Interviewer: The target is a DUF7793 domain-containing protein from a Flavobacteriales bacterium, possibly just one domain of it: MSFQPRSIATRIATITLVRPGFLEQRYHPGERIDLPGFAENKRARLELTQGMPCVMLSIIPRDMDFDMEVTAVDHFGPERGQDTLRALAVVVHDSMAEMVTKLFFTYFPTVFRTQVFNQETEARRWLEQQLAEMRQEAGELGP

The starting binder is a nanobody, numbered sequentially along its chain: EVQLVESGGGLVQAGGSLRLSCVASGITISNHYLAWYRQPPGNERDWVATIFDDITDYADSVKGRFTVSRDNAKNTLYLQMNSLEPEDTATYYCWDSNEQIWGQGTLVTVSS

Computed backbone of the complex, before any changes:
Amino acid sequence: MSFQPRSIATRIATITLVRPGFLEQRYHPGERIDLPGFAENKRARLELTQGMPCVMLSIIPRDMDFDMEVTAVDHFGPERGQDTLRALAVVVHDSMAEMVTKLFFTYFPTVFRTQVFNQETEARRWLEQQLAEMRQEAGELGP
Amino acid sequence: EVQLVESGGGLVQAGGSLRLSCVASGITISNHYLAWYRQPPGNERDWVATIFDDITDYADSVKGRFTVSRDNAKNTLYLQMNSLEPEDTATYYCWDSNEQIWGQGTLVTVSS
Repeated sequence: MSFQPRSIATRIATITLVRPGFLEQRYHPGERIDLPGFAENKRARLELTQGMPCVMLSIIPRDMDFDMEVTAVDHFGPERGQDTLRALAVVVHDSMAEMVTKLFFTYFPTVFRTQVFNQETEARRWLEQQLAEMRQEAGELGP
Repeated sequence: EVQLVESGGGLVQAGGSLRLSCVASGITISNHYLAWYRQPPGNERDWVATIFDDITDYADSVKGRFTVSRDNAKNTLYLQMNSLEPEDTATYYCWDSNEQIWGQGTLVTVSS
């Protein structure tokens, strides 16, 4: 099956479909993470995946600025059946990002698996396991 | 200027082996997400293999035959290709996700 990586840049992040079923969301240093940025990121994710199930690695660099209103709204809530995210790993590089991220998912639990990491290698290892499980589930449900 | 340059392609008979290299300059790739893609003649580019740190993954069509690796001291990504088949004939490209850049490609031709 042919595949090329595709990217969409939003104000706050670059989102890339780096291989079948695997998204990377890399936040831009110096931007403020806020509700409009999350909405733009969600639209980009939906465009890139086109209904294909995926896992996502989200990388928040050190010293990002957060609009705390991001913790007040469920950004992953149901949307017309088009969001097919199955697992999310968030890599954080300071204690503020870690606290904001963990607080959000404590308040808005998702139907997909979510985990916060301090190291990209561990996040990627976890996501590889999630992707493998997703592929096994698809094979078990096949004809 | 940031560049990826592939080498090591050529003509090889089925069952043979080749090792491709991708040398990076202008960046250090040790903590980057790197991949090999290939474009068969007349077809679209296909994903082959991915490496980050010691974590690797492969397309089903090459699993068990190809091995991706890197040498951080030489700033180089490798693809060891064994048990080559005519269907492996393609231009092979390396890709760096962090930089969003491609190499120019190296042609591999596998004859029967």

How does it sit?

Designer: The binder's framework, including Tyr37 and Trp47, lies against the target's N-terminal loop and the region around Arg19. CDR2 covers the target helix carrying Thr121, Arg124 and Arg125, while CDR3 reaches Glu24 and Arg26 on a strand. All structures and binding effects here are computed by a model, with nothing measured. Each variant is compared with the parent, the best design so far.

Interviewer: The binder's Ile55 rests on the target's Thr121, Arg124, Arg125 and Glu128. What does I55W do?

Designer: It is predicted to destabilize the complex greatly, and the model finds no reliable placement for the binder. The indole ring is probably too bulky to fit against the helix.

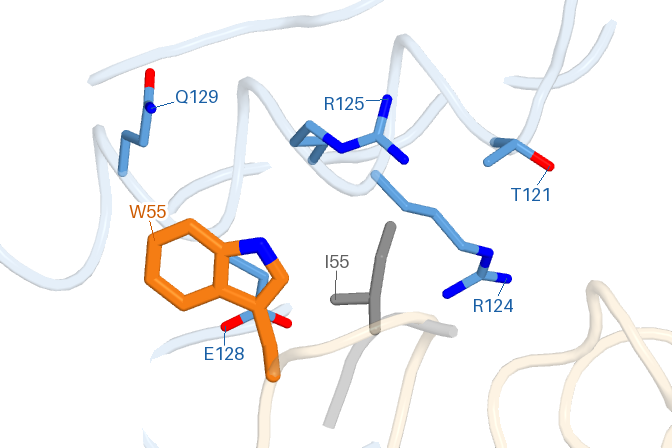
I55W near target Thr121, Arg124, Arg125 and Glu128, with the old side chain gray, the new one orange and target residues blue. The close-ups each come from a single predicted structure, whose polar contacts are dashed; the description keeps to bonds found in a majority of the models.

Interviewer: In CDR3, Asn98 hydrogen-bonds to the target's Arg26. And N98I?

Designer: Predicted binding is essentially unchanged. Isoleucine lies against Arg26 instead, so nonpolar contact may make up for the hydrogen bond. The parent stays.

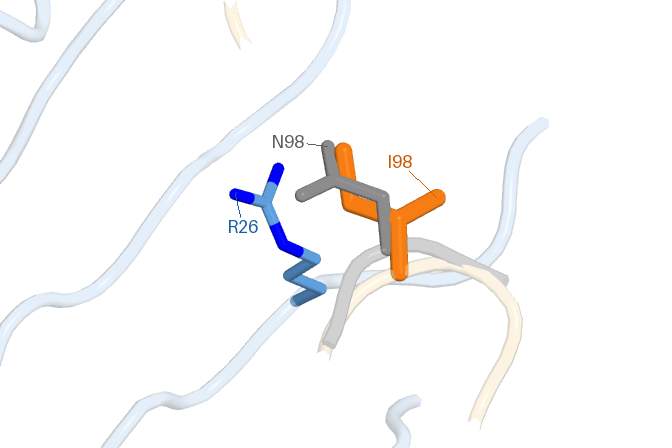
N98I beside target Arg26.

Interviewer: What about Y33K+S97N? Tyr33 in CDR1 touches the target's Val18 and Arg124 and hydrogen-bonds to Arg19, while Ser97 in CDR3 bonds to Glu24.

Designer: That variant is far less likely to bind, by the model, and has no dependable pose. Lysine would bring positive charge near two arginines, a plausible cost, but Asn97 could also be responsible.

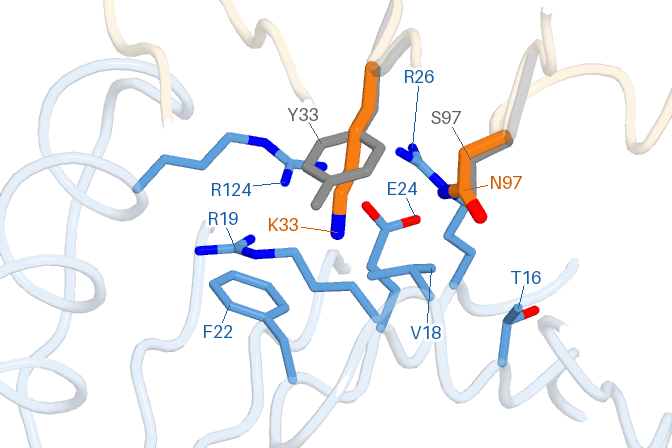
Y33K+S97N laid onto the parent's pose, with target Val18, Arg19, Glu24 and Arg124.

Interviewer: Gln100 in CDR3 hydrogen-bonds to the target's Ser7 and Thr16. How does Q100T fare?

Designer: Predicted binding is sharply reduced, and the binder's position becomes uncertain. Threonine is polar too, but probably too short to reach those partners.

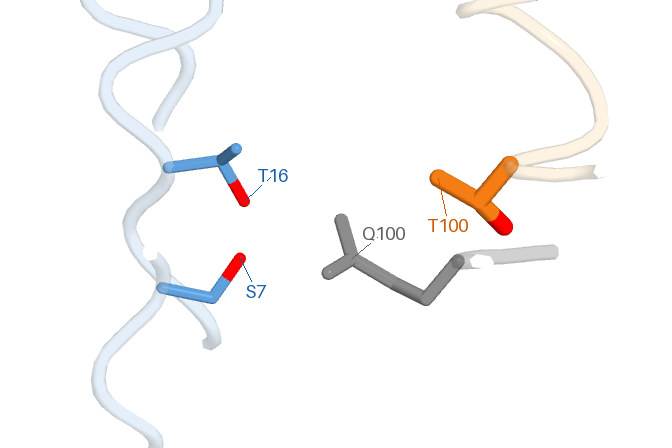
Q100T with target Ser7 and Thr16.

Interviewer: Asp53 in CDR2 sits against the target's Thr121 and hydrogen-bonds to it. What happens with D53S?

Designer: It is predicted to bind more tightly and becomes the parent. Serine only grazes Thr121, so the contacts don't explain the gain. Perhaps, in this pose, a carboxylate with no salt bridge costs more to shield from water than its hydrogen bond repays.

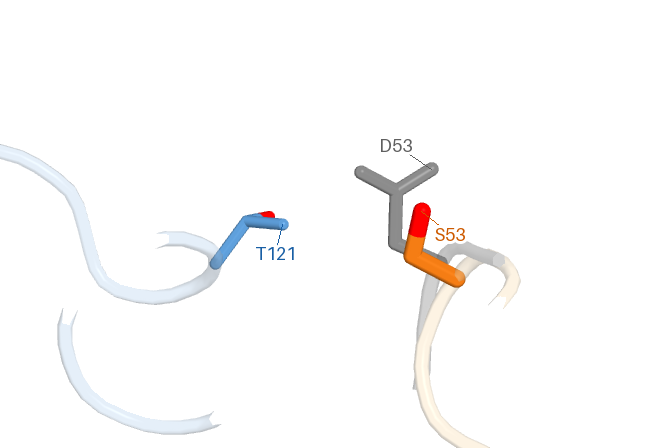
D53S next to target Thr121.

Interviewer: Its neighbor Phe52 covers the target's Glu120, Thr121 and Arg124. And F52L?

Designer: The complex is predicted to be strongly destabilized, with no convincing pose. The present arrangement may depend on the ring's broad contact with the helix.

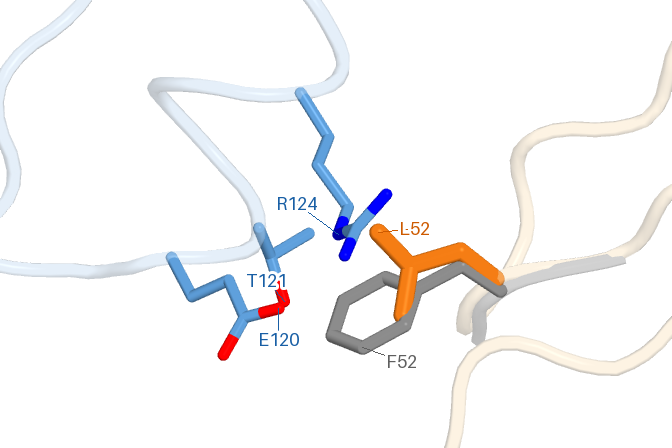
F52L laid onto the parent's pose, with target Glu120, Thr121 and Arg124.

Interviewer: Back to Tyr33, which contacts the target's Val18, Arg19 and Arg124. What does Y33Q do?

Designer: Predicted binding stays about level, so the parent stands. Gln33 hydrogen-bonds to Glu24 and Arg124 and leans on the latter, but the binder's Ser97 and Asn98 lose their bonds to Glu24 and Arg26. The gains and losses seem to cancel.

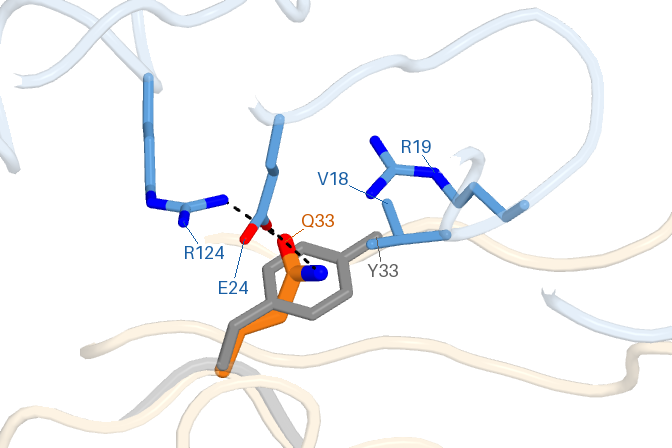
Y33Q among target Val18, Arg19, Glu24 and Arg124.

Interviewer: And Y33Q+F52L, replacing both of the aromatic rings that touch the target's Arg124?

Designer: Together they are predicted to stabilize the complex greatly, and this becomes the parent. The binder shifts. Gln33 hydrogen-bonds to Arg124 and Glu128, and Leu52 nestles against Arg124 and Arg125. The binder's Asn31 and Asn98 gain hydrogen bonds to Thr121, and the Ser97 backbone gains one to Arg26. In exchange, its Tyr37 and Arg45 leave the target's Phe3, and Asp54 loses a salt bridge to Arg125.

Neither replacement helps alone, so I infer that removing both rings permits a fit that suits the smaller side chains.

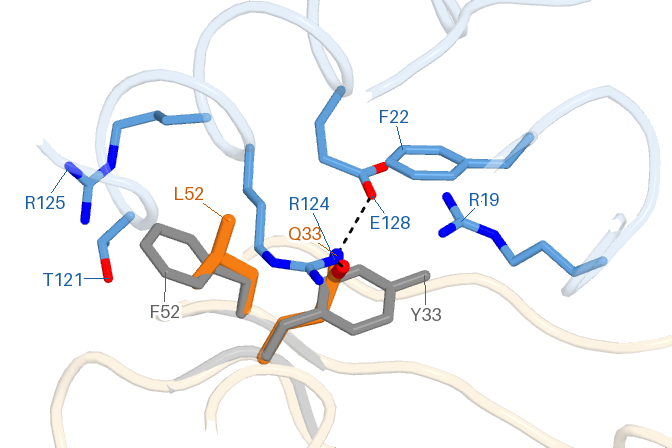
Y33Q+F52L with the old binder laid onto the new pose, near target Thr121, Arg124, Arg125 and Glu128.

Interviewer: Asn31 in CDR1 and Ser97 now use their backbones to bond to the target's Thr121 and Arg26, respectively. What of N31P+S97V?

Designer: It is predicted to bind much more weakly, and no trustworthy pose emerges. Proline lacks a backbone NH and restricts the loop, while valine branches close to the main chain. Either could disturb those bonds.

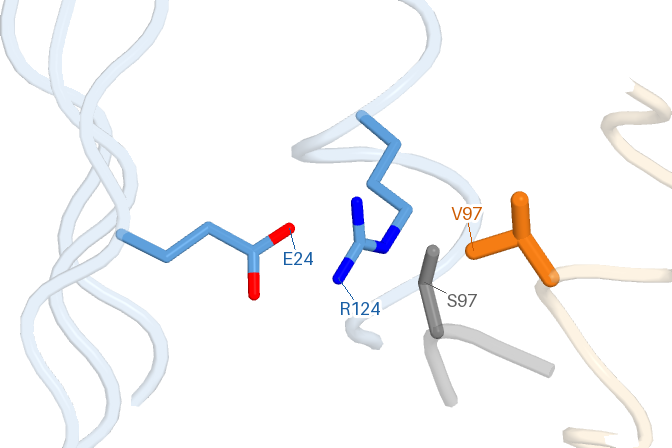
S97V near target Glu24 and Arg124.

Interviewer: Take L52F+S97G. Leu52 lies on the target's Arg124 and Arg125, and Ser97 has that backbone bond to Arg26.

Designer: Predicted binding is greatly reduced. The pose shifts, Phe52 returns to Glu120, Thr121 and Arg124, and Gly97 makes no lasting contact. The binder's Gln33 trades Glu128 for Glu24, and Asn31 loses Thr121. This resembles Y33Q alone, so the ring could account for much of the drop, though glycine may also loosen CDR3.

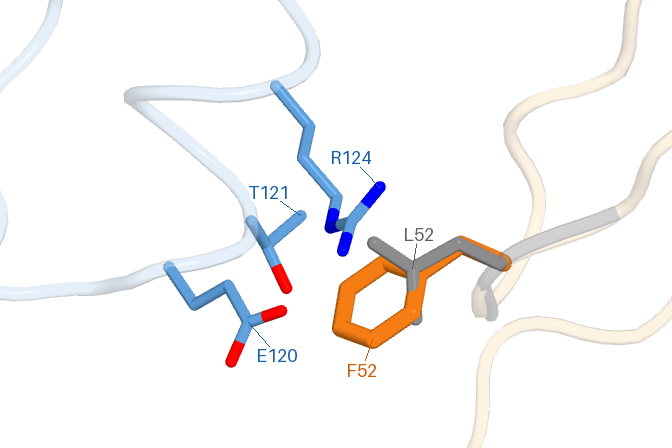
L52F with the old binder laid onto the new pose, beside target Glu120, Thr121 and Arg124.

Interviewer: Asp57 in CDR2 touches the target's Arg19 and forms salt bridges with both Arg19 and Arg135. What does D57N do?

Designer: The model finds it far less likely to bind and cannot place it reliably. Asparagine keeps nearly the same shape but drops the charge, which suggests that the attraction to those arginines is what counts.

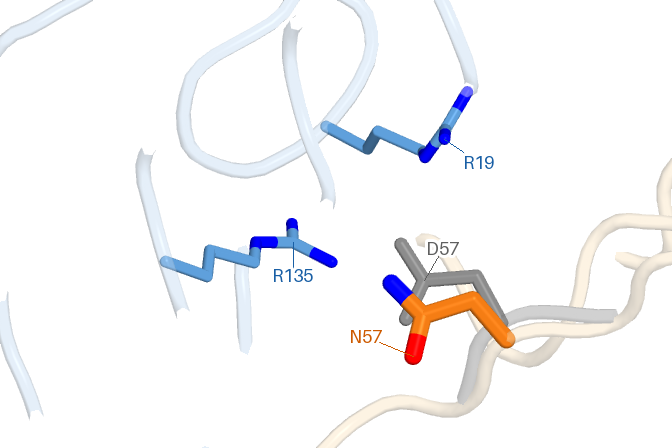
D57N laid onto the parent's pose, with target Arg19 and Arg135.

Interviewer: How about S97L+N98S? Ser97 bonds to the target's Arg26, and Asn98 rests on Glu120 while hydrogen-bonding to Thr121.

Designer: It is predicted to bind more weakly. Leu97 keeps the backbone bond and adds contact with Val18, but Ser98 only brushes the target, and the binder's Gln100 loses a hydrogen bond to Arg26. Those losses probably outweigh the gains, though the two replacements can't be separated.

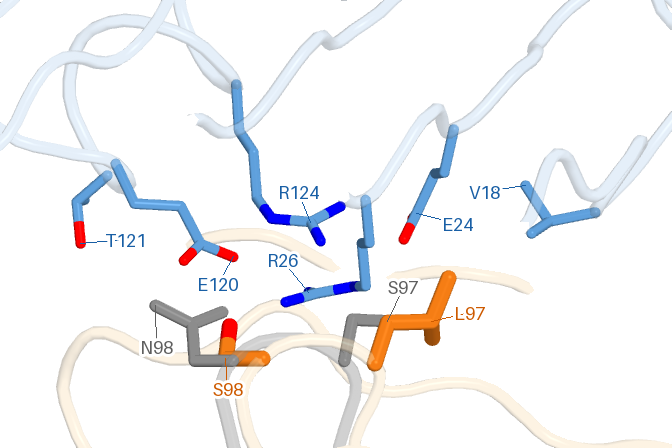
S97L+N98S with target Val18, Arg26, Glu120 and Thr121.

Interviewer: In CDR2, Ser53 now just skims the target's Arg125, and Ile55 lies against Glu128. What about S53D+I55Q?

Designer: Predicted binding is improved, and this becomes the parent. Asp53 forms a salt bridge with Arg125, while Gln55 hardly touches Glu128 and Gln129. The shifted pose apparently offers aspartate the charged partner it lacked at the start. Glutamine may also suit its polar surroundings, so neither replacement gets sole credit.

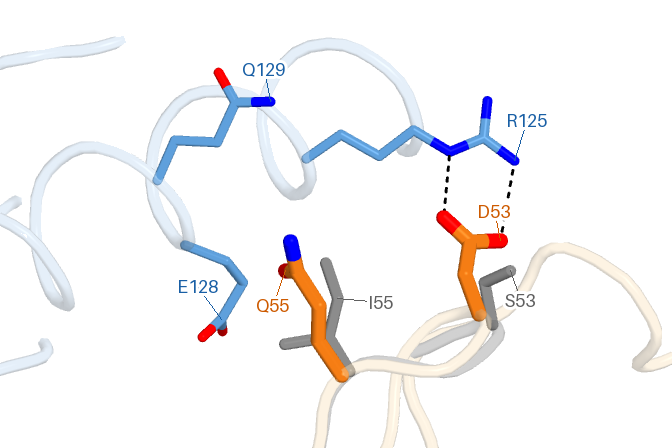
S53D+I55Q near target Arg125, Glu128 and Gln129.

Interviewer: And D53T+N98D? Asp53 pairs with the target's Arg125, and Asn98 contacts Glu120 and Thr121.

Designer: That is predicted to destabilize the complex severely, leaving no credible pose. Threonine cannot form the salt bridge, and Asp98 would put a negative charge beside Glu120. Both may contribute.

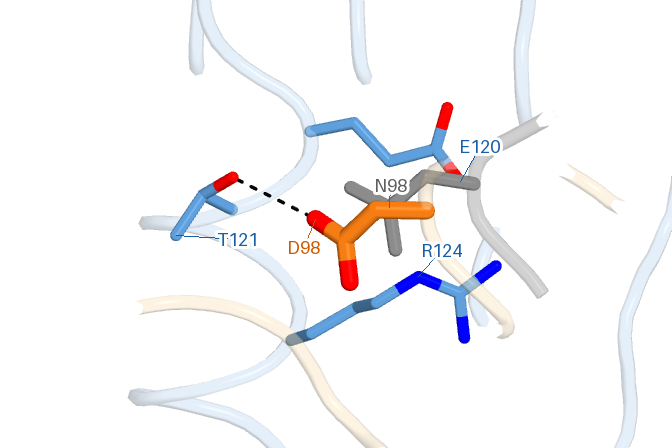
N98D near target Glu120, Thr121 and Arg124.

Interviewer: What does L52Q+D53M do, given that Leu52 sits on the target's Arg124 and Arg125 and Asp53 holds the salt bridge?

Designer: Predicted binding falls steeply, and the pose is unresolved. The pair removes both a nonpolar partner for the arginines' carbon chains and a negative partner for Arg125. I can't say which matters more.

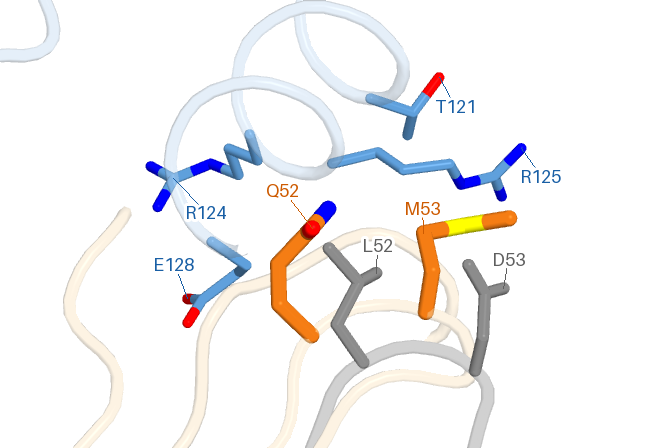
L52Q+D53M with target Thr121, Arg124, Arg125 and Glu128.

Interviewer: And S97F, where serine bonds through its backbone to the target's Arg26?

Designer: Predicted binding is about the same, so the parent stays. Phe97 keeps that bond and touches Val18, Glu24 and Arg124, while the binder's Asn98 loses contact with Glu120. There seems to be room for a ring, without a net benefit.

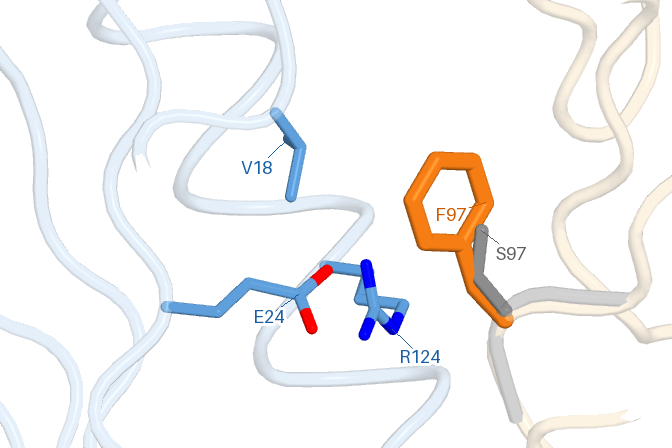
S97F among target Val18, Glu24 and Arg124.

Interviewer: Which design comes out best overall?

Designer: The one carrying Y33Q+F52L+I55Q, with position 53 back at its original aspartate. It is predicted to bind far more tightly than the start, with a confidently modelled interface.

Its sequence is: EVQLVESGGGLVQAGGSLRLSCVASGITISNHQLAWYRQPPGNERDWVATILDDQTDYADSVKGRFTVSRDNAKNTLYLQMNSLEPEDTATYYCWDSNEQIWGQGTLVTVSS

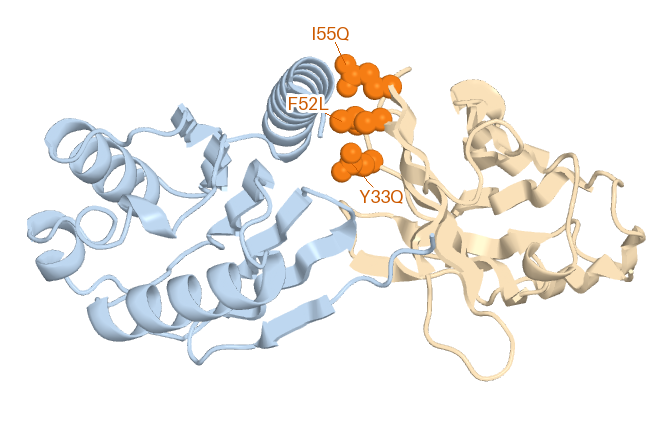
The whole final complex, with the target pale blue, the binder pale orange and side chains that differ from the start as orange spheres.

Interviewer: So what does this target want from a binder?

Designer: The predictions favor negative charges placed where its arginines can reach them: the binder's Asp57 for Arg19 and Arg135 and, in the shifted pose, probably Asp53 for Arg125. They favor Gln33 and Leu52 as a pair, an amide bonding to Arg124 and Glu128 alongside a nonpolar side chain on Arg124 and Arg125.

Around that core, the favored design keeps backbone bonds from binder positions 31 and 97, the amides of Asn98 and Gln100 for the target's Thr121 and Arg26, and Trp47 against its Phe3, Arg19 and Pro20. Position 97 tolerates serine or phenylalanine.

The predictions argue against neutralizing Asp57, using Leu52 while Tyr33 remains and, at least in the starting pose, putting tryptophan at 55 or threonine at 100. Lysine at 33, proline at 31 and aspartate at 98 also look risky, though each appears only alongside another replacement.